A binder at this site on a GCN5-related N-acetyltransferase from Bacillales had to cover a mostly helical surface where small aliphatic side chains lie among charged and polar ones. The chemical problem was to bury the former without leaving the latter short of partners.

Target sequence: MKSEYQIRPYQEQDFPAIQRLNAAEGWNQLVRLHDRTKLAWQHSNAAFVVEHAGEVVGYVRGMTDTQVTLYICELLIDAEFRGQGLAQQLFARLHEAYPTTRIEVLASSSSESFYRGQAFRPFYGFRKSFE

The starting design, a 94-residue minibinder: GVSDEDITDETLDNVEAAVKFIKKLLNVSKDFAKGAVDTMTYIIRKAVKKGTSADDTAAKLMKIFGDEEPGEVSELFKKFSKALYERIKKKANQ

All structures and changes in binding described here were computed, and none was measured. Each mutant was compared with the reference, the best design up to that point.

Tyr42His, in the binder's third helix, was predicted to bind worse. Tyrosine had rested against the target's Arg20 and hydrogen-bonded to its Asp78, whereas the mutant could not be placed reliably. The shorter histidine probably could not do both jobs.

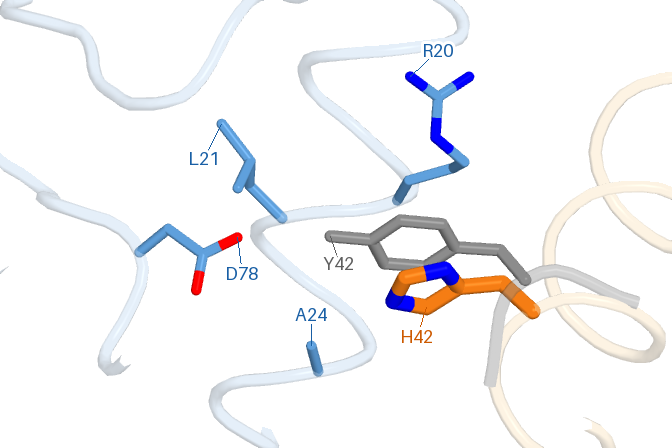
Tyr42His near target Arg20, Leu21, Ala24 and Asp78, with the old side chain in gray, the new one in orange and target residues in blue. In every panel, a dashed line is a polar contact in that particular model; a bond that most other predictions lack is treated as absent in the text.

Lys63Tyr, in the fourth helix, came out behind in the prediction. The lysine's backbone had hydrogen-bonded to target Arg32. Tyrosine has the same backbone atoms, so that contact did not explain the result, and the mutant's binding mode was uncertain.

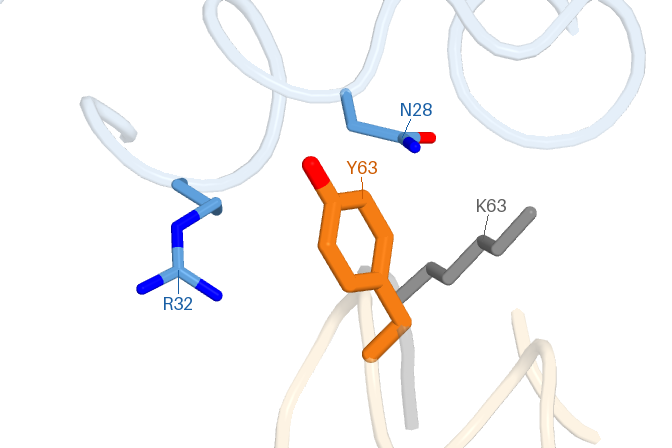
Lys63Tyr near target Asn28 and Arg32.

Phe32Tyr was predicted to be neutral. Either ring lay against the target's Arg32 and His34 from the third helix, and the added hydroxyl made no new hydrogen bond to the target.

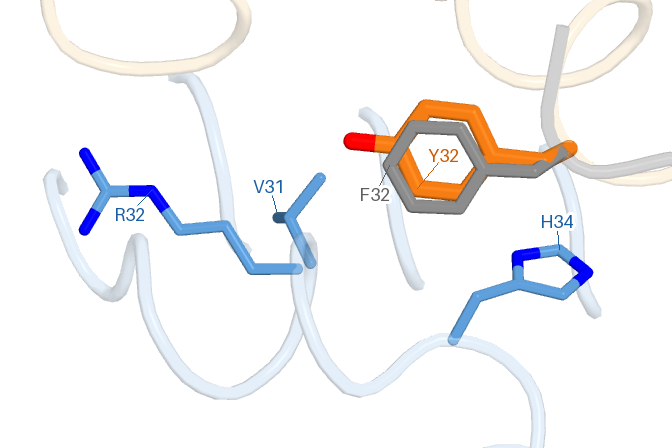
Phe32Tyr with target Val31, Arg32 and His34.

Asp31Ile underperformed in silico, with no dependable model of the complex. The aspartate, also in the third helix, had hydrogen-bonded to target His34. An aliphatic side chain cannot do this and probably suited the polar surroundings poorly.

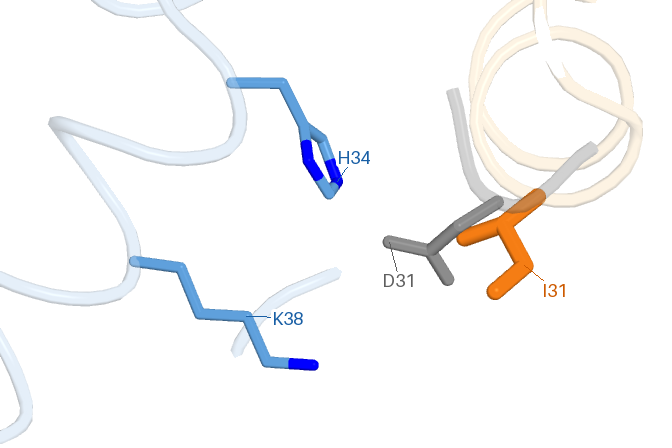
Asp31Ile beside target His34 and Lys38.

Lys46Glu was predicted to be deleterious. From the third helix, the lysine had formed salt bridges with Asp78 and Glu80 in a target loop. The mutant's placement was uncertain, but reversing the charge presumably turned attraction into repulsion.

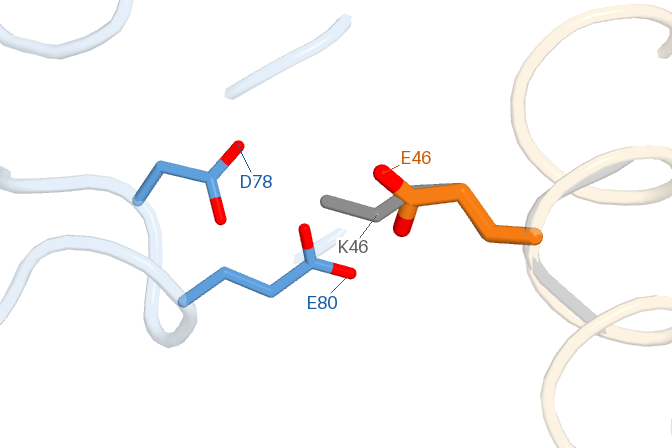
Lys46Glu, laid onto the earlier design's pose, with target Asp78 and Glu80.

Thr39Ile was predicted to bind far better and became the reference. Threonine, in the third helix, had only grazed the target's Gln19, Arg20 and Ala23, while isoleucine sat firmly against them. The larger, nonpolar side chain probably filled a gap over the alanine methyl and the aliphatic stems of its neighbours.

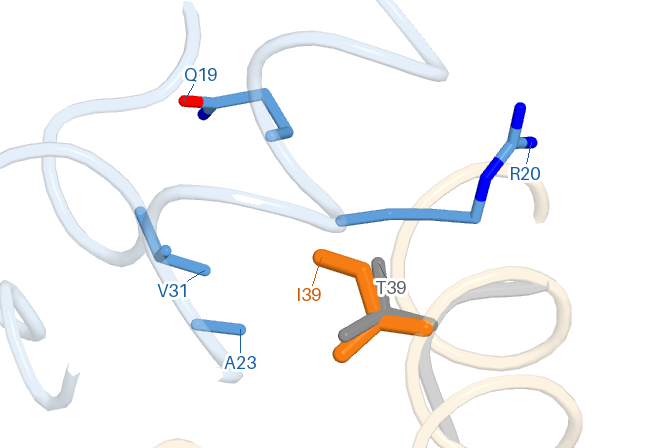
Thr39Ile with target Gln19, Arg20, Ala23 and Val31.

Ile64Asn came out ahead in the prediction and was carried forward alongside Ile39. In the fourth helix, isoleucine had contacted the target's Ala23, Asn28 and Val31. Asparagine stayed against Ala23 and hydrogen-bonded to its backbone and to Asn28, suggesting that a small amide satisfied polar groups that a hydrocarbon could only cover.

Elsewhere on the binder, the backbone bond to target Arg32 passed from position 64 to Gly66, and Ile43 shifted from target Ala23 to Ala24. Binder Asp31 lost its bond to target His34 but also moved away from the like-charged Asp35.

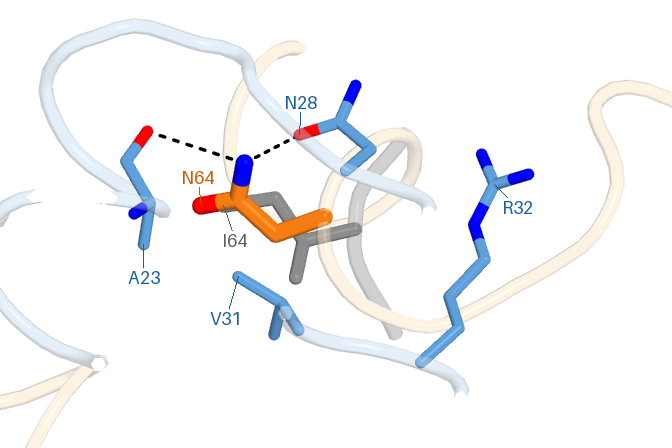
Ile64Asn with target Ala23, Asn28, Val31 and Arg32.

Asp31Glu left predicted binding about the same. Aspartate now only brushed target His34, whereas the longer glutamate lay against it and reached a salt bridge with target Lys38. The cost of desolvating and ordering a flexible charged side chain may have offset these contacts.

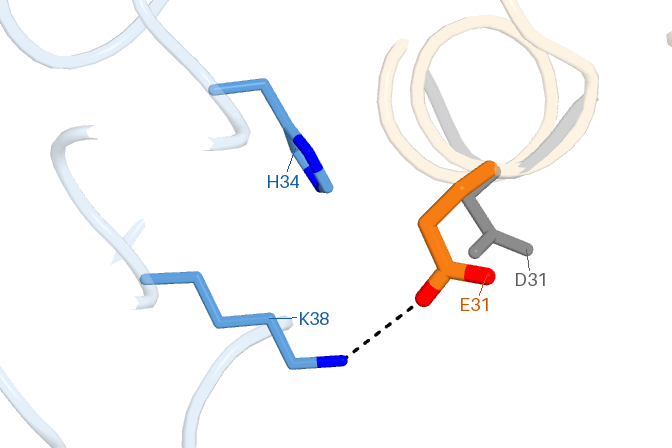
Asp31Glu with target His34 and Lys38.

Phe65Tyr, in the fourth helix, was predicted to bind far worse. Both rings contacted target Val31, but binder Asn64 lost its hydrogen bonds to target Ala23 and Asn28, and binder Lys63 lost a backbone bond to Asn28. Binder Asp31 also drew near target Asp35. The penalty seemed to arise from this rearrangement in this particular background.

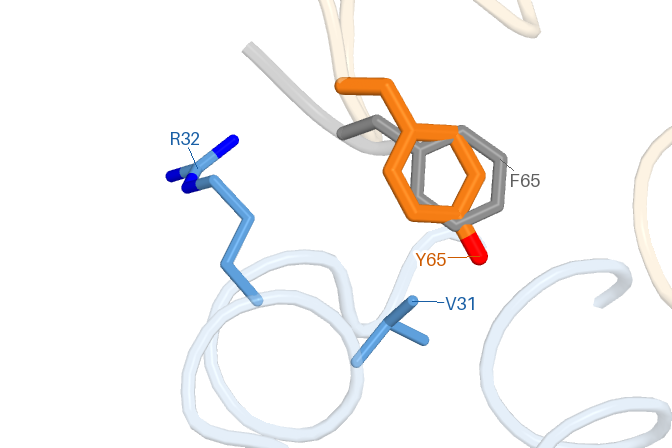
Phe65Tyr beside target Val31 and Arg32.

Asn64Gln underperformed in silico by a wide margin. Glutamine still hydrogen-bonded to target Asn28, and it gained contact with Val31 and took the backbone bond to Arg32 from binder Gly66. However, the bond to the target's Ala23 backbone disappeared, as did the one between binder Lys63 and target Asn28. The extra methylene probably put the amide out of register.

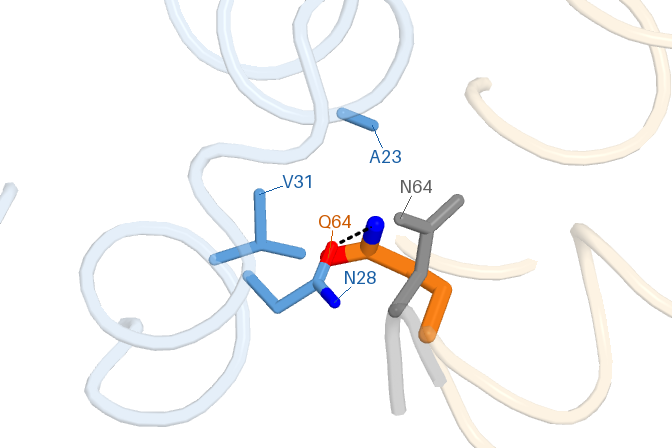
Asn64Gln with target Ala23, Asn28 and Val31.

Asp67Leu was predicted to be beneficial and joined Ile39 and Asn64 in the reference. Neither residue at this binder loop position made lasting contact with the target, although the backbone bond to target Arg32 moved from binder Gly66 to Asn64. The contacts did not clearly explain the gain, which may have come from a change in loop conformation.

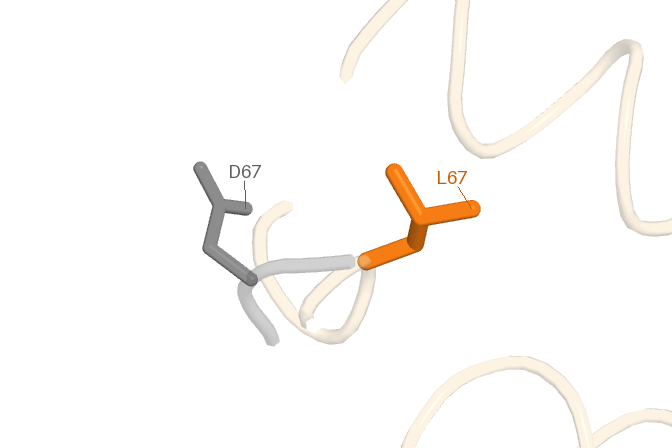
Asp67Leu, with the old binder laid onto the new pose and no target residue close enough to draw.

Asn64Ile, a return to the starting residue, came out behind in the prediction. Isoleucine touched target Ala23 and Asn28 and kept the backbone bond to Arg32, but could not make the amide's hydrogen bonds. Binder Lys60 also lost its hold on target Ala24, and binder Phe65 left target Val31, which binder Ile39 now touched. This supported the inference that position 64 suited a short polar side chain.

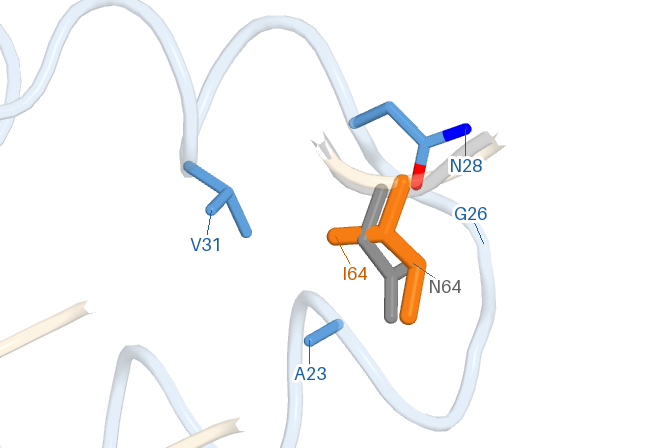
Asn64Ile with target Ala23, Gly26, Asn28 and Val31.

Ile39Gln was predicted to be strongly deleterious, and no reliable binding mode emerged. Isoleucine had fitted against the target's Gln19, Arg20 and Ala23. Taken with the threonine result, this suggested that the spot called for nonpolar bulk, which a longer polar side chain could not supply.

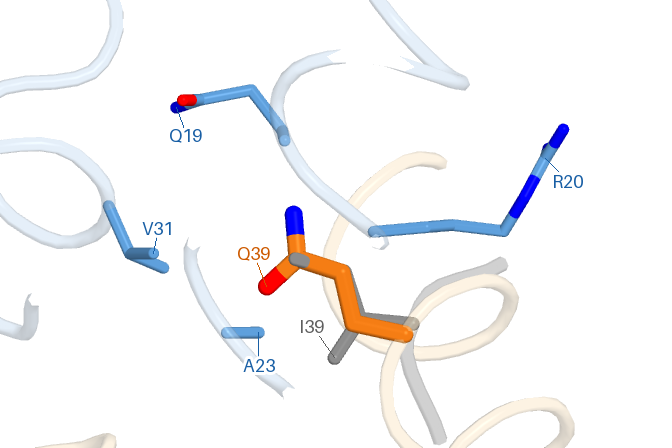
Ile39Gln with target Gln19, Arg20, Ala23 and Val31.

Asp31Glu, now on the Leu67 background, was again predicted to be neutral. Here aspartate hydrogen-bonded to target His34 and paired with Lys38, though close to the like-charged Asp35, while glutamate only skimmed His34 and Lys38. The two acids appeared interchangeable despite their different contacts.

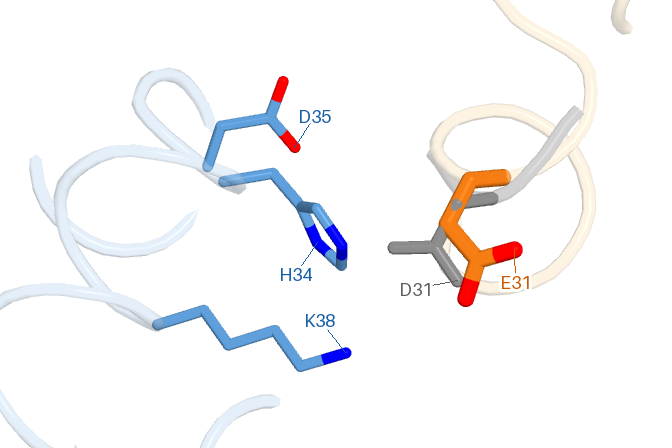
Asp31Glu with target His34, Asp35 and Lys38.

Phe65Tyr, repeated with Leu67 present, ran about level with the reference in the prediction. Tyrosine lay against target Val31 as phenylalanine had, this time without disturbing the neighbouring hydrogen bonds. The cost of the hydroxyl thus seemed to depend on the adjoining binder loop.

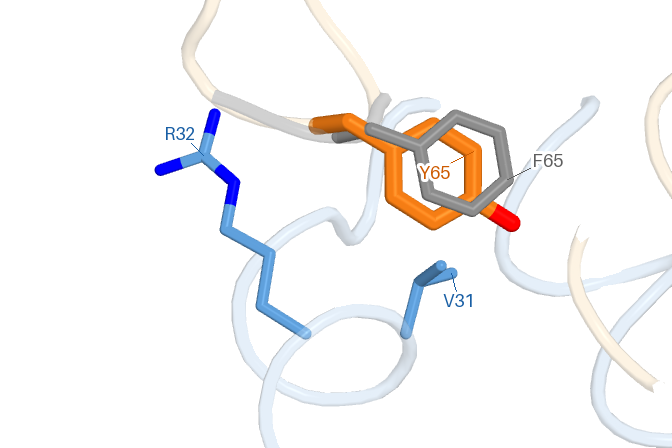
Phe65Tyr with target Val31 and Arg32.

Thr41Lys made no appreciable difference in silico. Although it lay in the third helix, neither side chain engaged the target steadily, so the added charge apparently found no partner there.

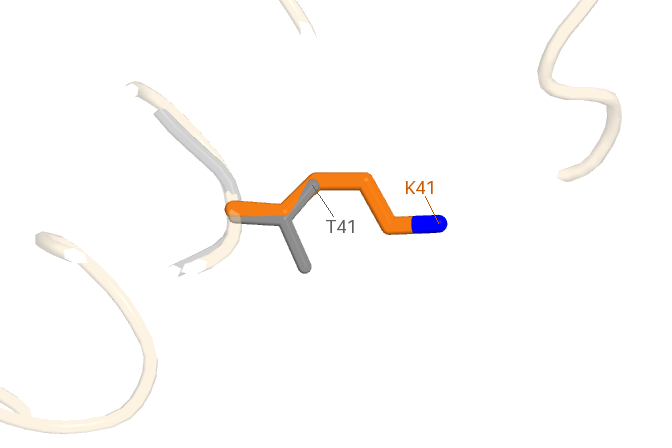
Thr41Lys, with no target residue close enough to draw.

The best design overall was Thr39Ile/Ile64Asn/Asp67Leu. It was predicted to bind far better than the starting design, and its interface was modelled with confidence.

Final sequence: GVSDEDITDETLDNVEAAVKFIKKLLNVSKDFAKGAVDIMTYIIRKAVKKGTSADDTAAKLMKNFGLEEPGEVSELFKKFSKALYERIKKKANQ

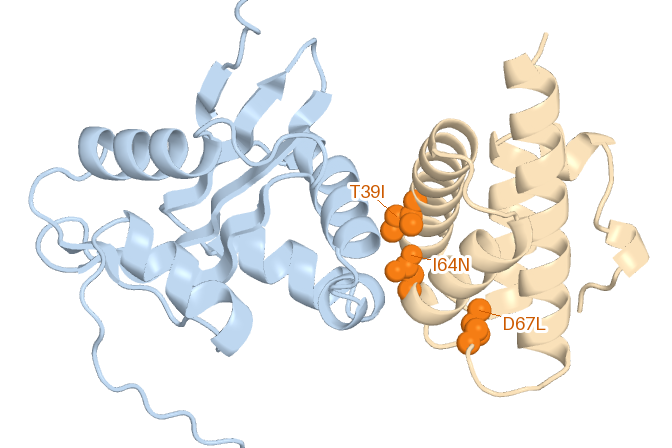
The final complex, with the target in pale blue, the binder in pale orange and the side chains that differ from the start as orange spheres.

For this target, the predictions favored a hydrophobic side chain at binder position 39, with isoleucine covering target Gln19, Arg20 and Ala23. They also favored asparagine at binder position 64, where its short amide reached the target's Ala23 backbone and Asn28. Leucine at binder position 67 helped, apparently indirectly.

Around these, the modelled interface relied on binder Tyr42 spanning target Arg20 and Asp78, binder Lys46 facing target Asp78 and Glu80, and either acid at binder position 31 near target His34 and Lys38. Both aromatic rings tried served at binder position 32, while phenylalanine was the safer choice at 65. Binder Asp38 paired with target Arg20, and binder Ile43 and Lys60 met target Ala24, but these were never varied.

The predictions argued against polar residues at binder position 39, glutamine or isoleucine at 64, a negative charge at 46, isoleucine at 31, histidine at 42 and tyrosine at 63.